The binder covers a largely helical surface of its target, the antirepressor C-terminal domain-containing protein from the Parcubacteria group. Aromatic side chains lie among charged and polar ones there, with loops and short strands alongside. The binder is a nanobody, and both chains are numbered sequentially, without an antibody numbering scheme. Every structure and binding effect here is computed, not measured.

Target: MDDNLENRVKELEDRVKILEAGLVESVRTTTVIHPDNRVNFLEFLGQKKLDDDVKRTLAIAYWLDYFEKVDSFNVSDIEKYFRLARYAVPKNLNDKLSMNEKNRHVHPHRVKKGGKKSWYITNKGADFVETKLNKSN

Starting nanobody: EVQLVESGGGQVETGGSLRLSCQASGSTSSIKSMAWFRQRPGKEREFVATIPIFGGFATYGSSVKGRFTISRDNAKSTVYLQMNSLKPEDTAVYYCYARMRGSVSWGQGTQVTVSS

The two are predicted to dock like this:
Amino acid sequence: MDDNLENRVKELEDRVKILEAGLVESVRTTTVIHPDNRVNFLEFLGQKKLDDDVKRTLAIAYWLDYFEKVDSFNVSDIEKYFRLARYAVPKNLNDKLSMNEKNRHVHPHRVKKGGKKSWYITNKGADFVETKLNKSN
Amino acid sequence: EVQLVESGGGQVETGGSLRLSCQASGSTSSIKSMAWFRQRPGKEREFVATIPIFGGFATYGSSVKGRFTISRDNAKSTVYLQMNSLKPEDTAVYYCYARMRGSVSWGQGTQVTVSS
Repeated sequence: MDDNLENRVKELEDRVKILEAGLVESVRTTTVIHPDNRVNFLEFLGQKKLDDDVKRTLAIAYWLDYFEKVDSFNVSDIEKYFRLARYAVPKNLNDKLSMNEKNRHVHPHRVKKGGKKSWYITNKGADFVETKLNKSN
Repeated sequence: EVQLVESGGGQVETGGSLRLSCQASGSTSSIKSMAWFRQRPGKEREFVATIPIFGGFATYGSSVKGRFTISRDNAKSTVYLQMNSLKPEDTAVYYCYARMRGSVSWGQGTQVTVSS
């Protein structure tokens, strides 16, 4: 049964490909998953001078990209982290994102998230969080 | 592309210290953050520590917080993991990791063995 053996080899090759694809996907989905991210988020915010909601929005965008490893965020993602930080959620959080977009600190993402406009933080925005928003300068 | 080479692994007694290094080469200006992961025997790979390229704020896994310190030397494109108060449970292969926008790179790993 030469056809039977050849079919079994093909099945094994397909299974190896699936496992290899799963390994690559697992590496991407497990990149920098931190079980204490809530505690670390609050510590991060404590090191920043965040005296208005435009700055708070940008700091959260930085956290989402660099520590939560998201590709994009929408207004709901930002609102969730405002509540986690115990900040009062502004009535028009979209305006804070638009102001950060105007400053070129965030950029619109091409793909909507949860049916809403989404953004990502720019290198300029990330540098601003790290160099201009630190306490005790 | 970015290549990562770990070093500094080895064997140490409980309570001892080790310092791991990871040198990045290639397109290193594209790196957003670097991290350490580890894989303990029979376990899945787990997060240890991360540090963004722009800043000094680092985050740690709960099992290593207070004992391990991640740091960077930008001039050498190198990240370090200082491991203090080592326990047998820290025995693992330690992997360096770098994140770029849209991609990641892993090192080959370095073995750390903590004896009783």

Each trial mutates the current lead, initially this nanobody, and is compared with it.

## Trial 1: F57Y

Say we engineer F57Y into the binder. Gain, loss, or no real change in binding?

Prediction: a large loss. Phe57 in CDR2 rests against target Glu43, Phe44, Gln47 and Phe67. With tyrosine, no reliable binding position emerges. The added hydroxyl may lack room or a polar partner in this partly aromatic site.

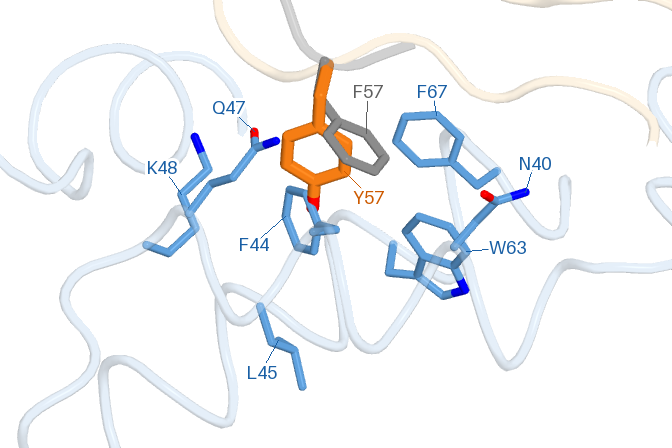
F57Y laid onto the earlier pose near target Phe44, Gln47 and Phe67, with the old side chain gray, the new one orange and target residues blue. Only one of the repeated predictions is pictured each time, with dashes for its possible hydrogen bonds; some don't hold up in repeat predictions, and the text doesn't count them.

## Trial 2: G56L

Would G56L make the binder better?

Prediction: probably, yes. Gly56 in CDR2 only grazes target Glu130, and leucine makes no lasting contact. The binder shifts, and its Phe54 leaves target Tyr66. These contacts do not explain the gain, though loop shape might. G56L joins the current lead.

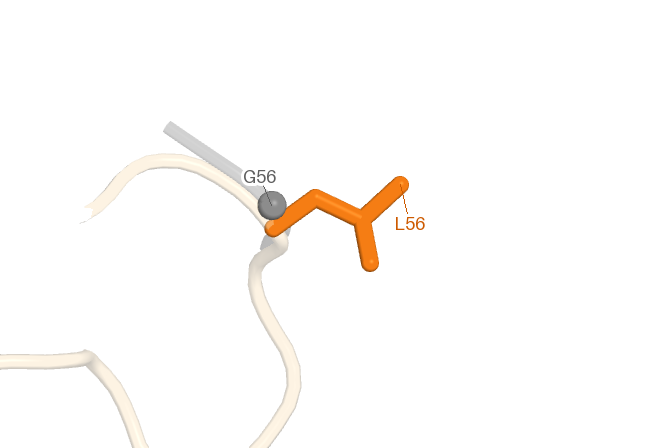
G56L, with no target residue close enough to draw.

## Trial 3: P52I/R101S

Would P52I/R101S likely compromise the binder's hold on the target?

Prediction: yes, severely. Pro52 in CDR2 sits against target Tyr66 and Phe67, and Arg101 in CDR3 against Tyr120. The variant has no convincing bound arrangement. Losing either proline's rigidity or arginine's reach could be responsible.

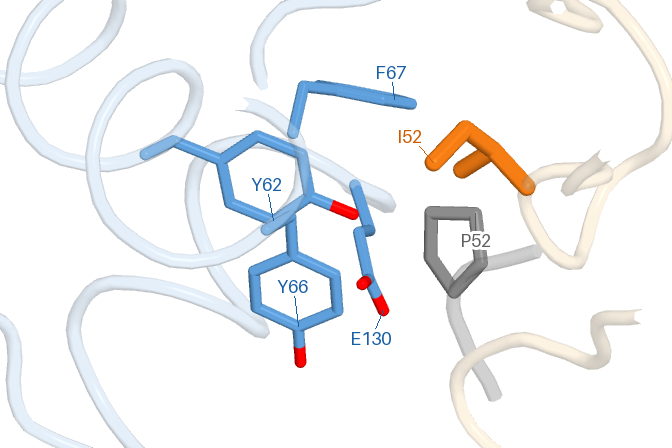
P52I near target Tyr62, Tyr66 and Phe67.

## Trial 4: K32R

Suppose we introduce K32R. Does binding rise, fall or stay level?

Prediction: it falls. Lys32 in CDR1 forms a salt bridge with target Asp65 and leans on Tyr66. Arginine keeps both and adds hydrogen bonds to Tyr66 and Asn123. The richer contacts leave the loss unexplained.

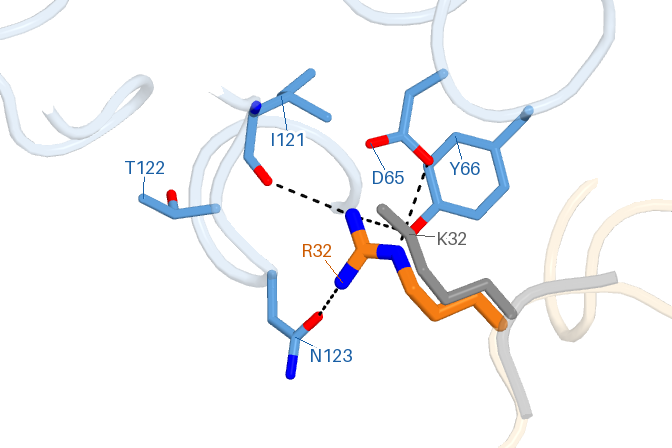
K32R near target Asp65, Tyr66 and Asn123.

## Trial 5: G102A

Would G102A improve the binder?

Prediction: probably not; it looks far worse. Gly102 in CDR3 just brushes target Asp71, and the alanine variant cannot be placed reliably. The loop may need glycine's backbone freedom, or have no space for a methyl group.

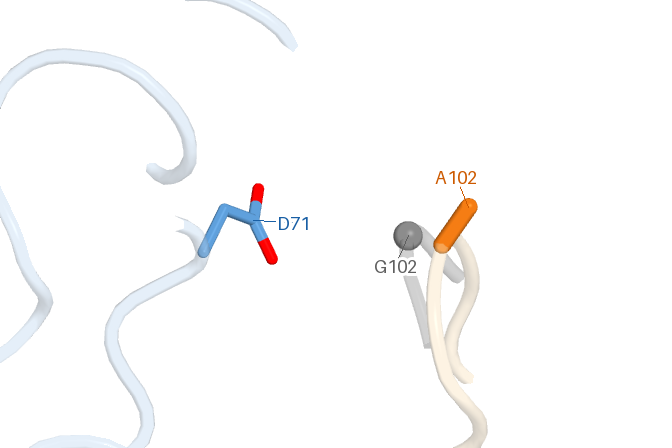
G102A laid onto the earlier pose beside target Asp71.

## Trial 6: P52L

Is P52L likely to weaken the binder's grip?

Prediction: yes, greatly. Proline's fit against target Tyr66 and Phe67 gives way to an uncertain complex. Leucine is also hydrophobic, so the inference is that CDR2 needs proline's compact ring or its restraint on the backbone.

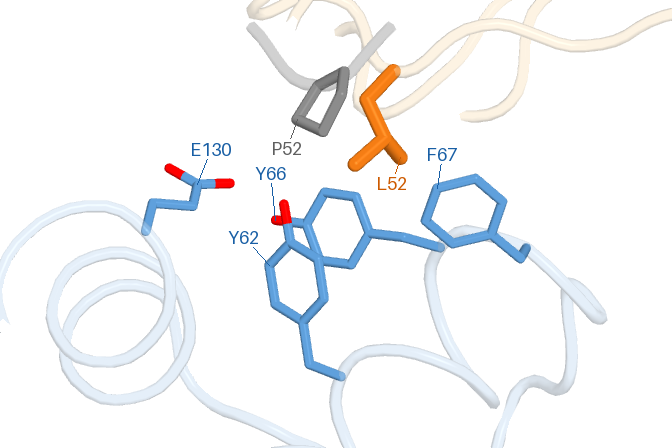
P52L near target Tyr62, Tyr66 and Phe67.

## Trial 7: P52I/Y97W

Say we build in P52I/Y97W. Gain, loss, or no real change?

Prediction: a large loss. Pro52 again gives up its place against target Tyr66 and Phe67, while Tyr97, which lies against target Lys69 from CDR3, grows bulkier. No dependable complex results. Replacing proline may be enough, so tryptophan cannot be judged separately.

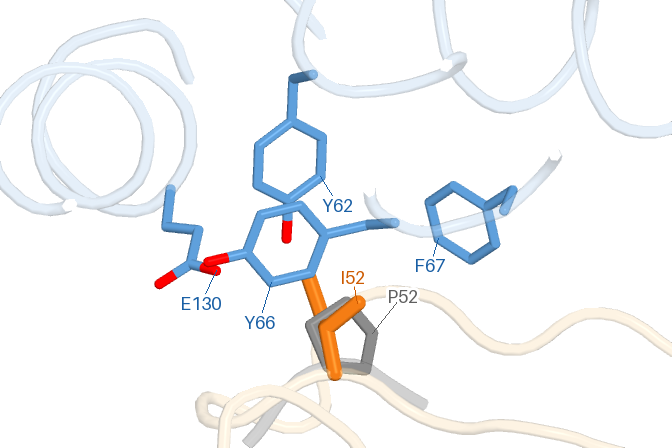
P52I near target Tyr66, Phe67 and Glu130.

## Trial 8: G55A

Would G55A make a better binder?

Prediction: probably not; it looks much worse. Gly55 in CDR2 has only a glancing contact with target Glu130, yet alanine leaves the binding position unresolved. Perhaps the turn requires backbone angles that glycine adopts most easily.

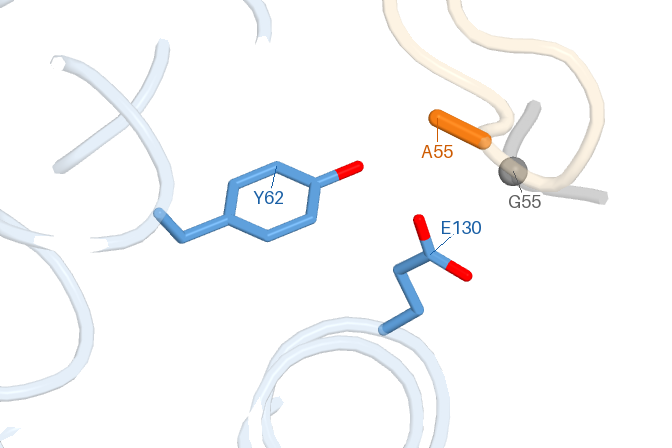
G55A near target Tyr62 and Glu130.

## Trial 9: Y97Q

Would Y97Q likely compromise the hold on the target?

Prediction: unlikely; the hold would probably tighten. Tyr97 presses against target Lys69, whereas the smaller, polar glutamine hardly reaches it. As the binder moves, its Ser62 loses a backbone hydrogen bond to target Asp36, and its Arg99 a salt bridge to Asp71. Nothing in these contacts accounts for the gain. Y97Q is carried forward.

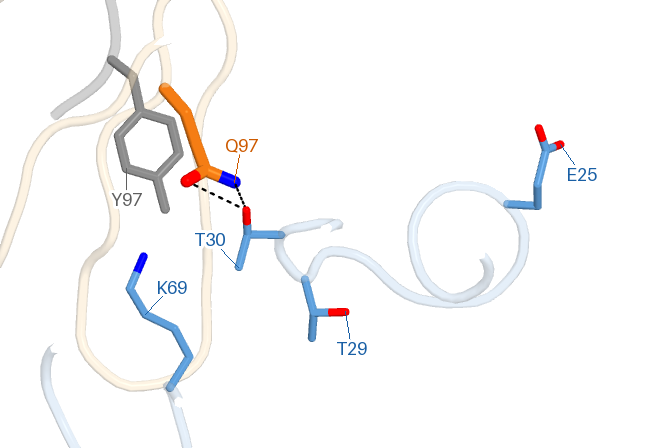
Y97Q near target Thr29, Thr30 and Lys69.

## Trial 10: S33T/T50N

Suppose we add S33T/T50N. Does binding gain, lose or stay the same?

Prediction: it gains. In CDR1, Ser33 skims target Lys69, while threonine settles against Tyr66. In CDR2, Thr50 rests on target Phe67, while asparagine hydrogen-bonds to Lys69 and the Tyr66 backbone. Binder Gln97 now also bonds to Lys69, and Arg99 recovers its Asp71 salt bridge.

Amides can both donate and accept hydrogen bonds, which plausibly suits a lysine beside a backbone carbonyl. Neither mutation earns separate credit, and both enter the current lead.

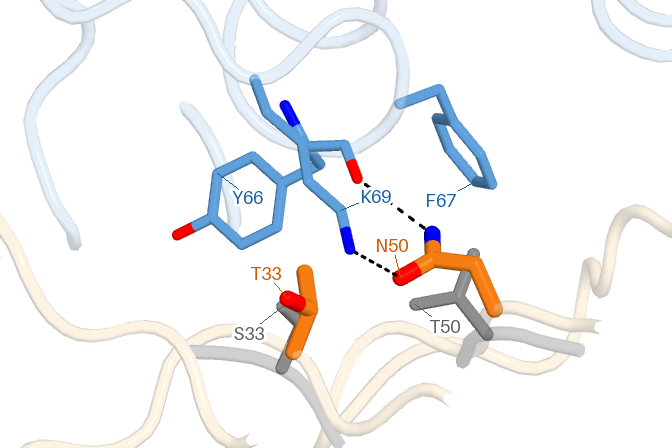
S33T/T50N near target Tyr66, Phe67 and Lys69.

## Trial 11: K32R/R101S

Would K32R/R101S make the binder better?

Prediction: probably not; it looks far worse. The binder shifts, and Arg32 keeps lysine's contact with target Tyr66 but not its Asp65 salt bridge. Ser101 loses arginine's hold on Tyr120, and binder Arg99 parts from Asp71. Since K32R alone keeps the Asp65 bridge in an earlier lead, shortening residue 101 may be what unsettles this edge.

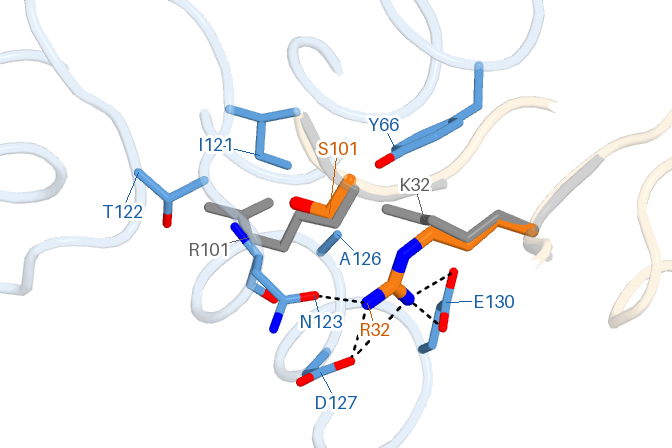
K32R/R101S near target Tyr66, Asn123 and Asp127, with the old binder laid onto the new pose.

## Trial 12: P52N/G55S

Is P52N/G55S likely to loosen the binder's hold?

Prediction: yes, sharply. Polar side chains replace the proline against target Tyr66 and Phe67 and the glycine near Glu130, and no trustworthy placement is found. Either change could distort CDR2.

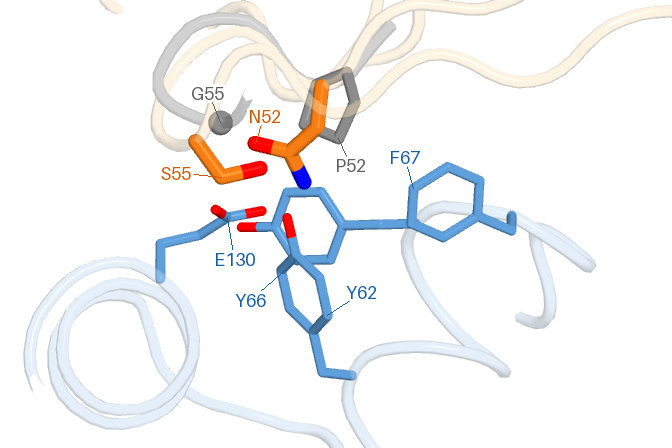
P52N/G55S laid onto the earlier pose near target Tyr66, Phe67 and Glu130.

## Trial 13: K32R/F54L

Say we engineer in K32R/F54L. Gain, loss, or no real change?

Prediction: a gain. Arg32 retains the contacts with target Asp65 and Tyr66, adding hydrogen bonds to Tyr66, Asn123 and the Ile121 backbone. In CDR2, Phe54 lies against target Tyr66, Ala126 and Glu130 in the current lead, whereas leucine meets Asp127 and Glu130. The binder shifts, and its Arg99 settles against Asp65 while losing the Asp71 bridge.

K32R alone is unfavorable in an earlier lead, so the smaller leucine may make room for arginine, though F54L is not tested by itself. Both are kept.

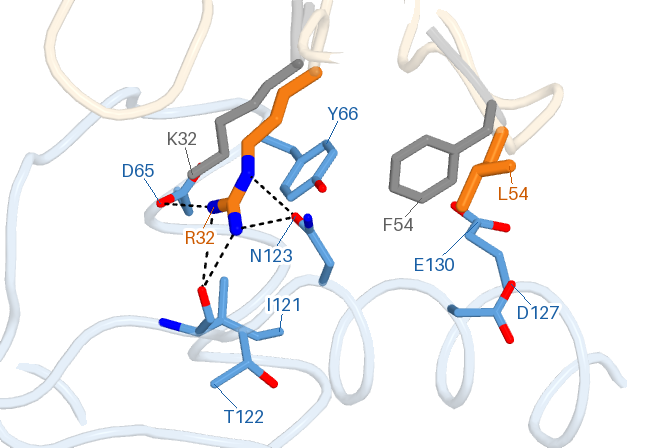
K32R/F54L near target Asp65, Tyr66, Ile121, Asn123, Asp127 and Glu130.

## Trial 14: P52V/R101S

Would P52V/R101S improve the binder?

Prediction: probably not; it looks much worse. Valine keeps proline's contact with target Phe67. Serine, however, lacks Arg101's hold on Tyr120 and the Asp71 backbone, and merely grazes Tyr66 and Ile121 through Asn123. The binder moves: its Arg32 trades Asp65 and Ile121 for Ala126 and salt bridges to Asp127 and Glu130, while its Leu54 leaves Asp127. The new bridges apparently cannot compensate, and either mutation may be at fault.

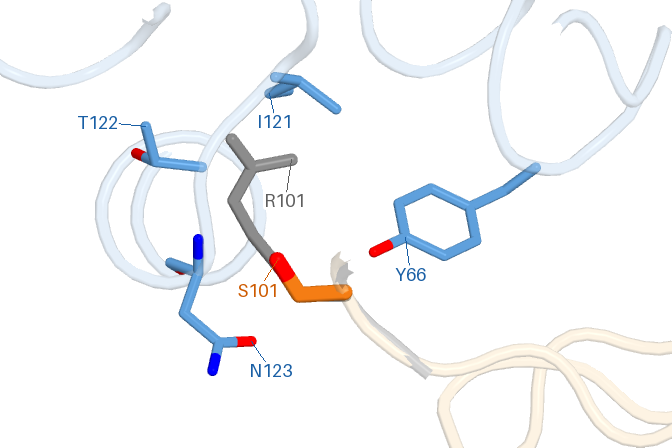
R101S near target Tyr66, Ile121, Thr122 and Asn123, with the old binder laid onto the new pose.

## Trial 15: P52V/L56G

Would P52V/L56G likely compromise the binder's hold?

Prediction: yes, badly. Valine touches target Tyr66 as well as Phe67, and residue 56 stays clear of the target either way. New backbone hydrogen bonds join binder Tyr60, Ser62 and Arg99 to target Asn40, Asp36 and Lys69, respectively. But binder Leu54 loses Asp127 and Glu130, and Phe57 loses Glu43. Removing the proline, undoing G56L, or both may reshape CDR2.

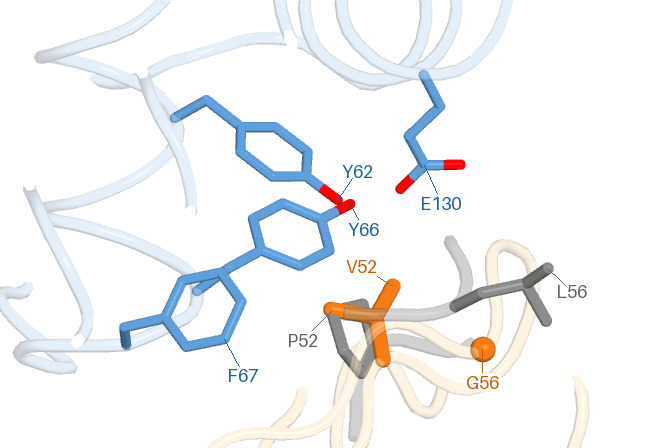
P52V/L56G near target Tyr62, Tyr66, Phe67 and Glu130.

## What the target wants

The best design comes from trial 13 and carries K32R/S33T/T50N/F54L/G56L/Y97Q. It is predicted to bind far better than the starting nanobody, through a confidently modelled interface.

Final nanobody: EVQLVESGGGQVETGGSLRLSCQASGSTSSIRTMAWFRQRPGKEREFVANIPILGLFATYGSSVKGRFTISRDNAKSTVYLQMNSLKPEDTAVYYCQARMRGSVSWGQGTQVTVSS

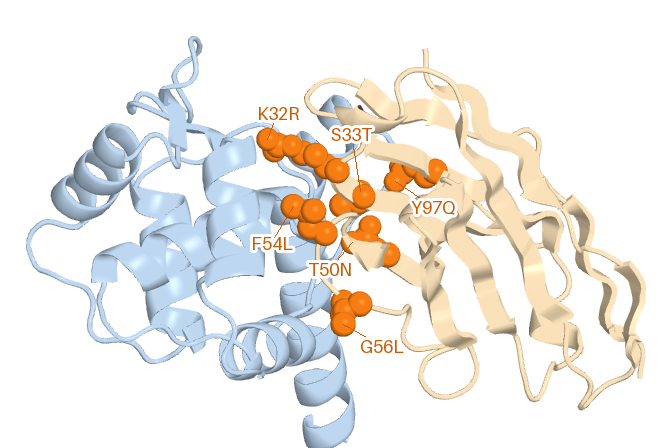
The final complex, with the target pale blue, the binder pale orange and side chains that differ from the start as orange spheres.

The predictions favor a close fit around target Phe44, Trp63 and Phe67, supplied by binder Phe57, Thr59 and the rigid Pro52. Binder Thr33 covers target Tyr66, and the amides Asn50 and Gln97 engage Lys69. Long, positive side chains serve the acidic edge: binder Arg32 and Arg99 pair with target Asp65, while Arg101 reaches Tyr120 and the Asp71 backbone. Arg32 is favored only alongside Leu54, which meets target Asp127 and Glu130. Leu56 appears to help without steady contact. In the framework, Phe47 rests on target His34 and Lys65 bonds to Asn40.

The predictions argue against tyrosine at binder position 57 and against replacing Pro52, Gly55 or Gly102. Serine at 101 is also suspect, although it is only tried in combination. Preserving loop shape seems to count for more here than simply adding contacts.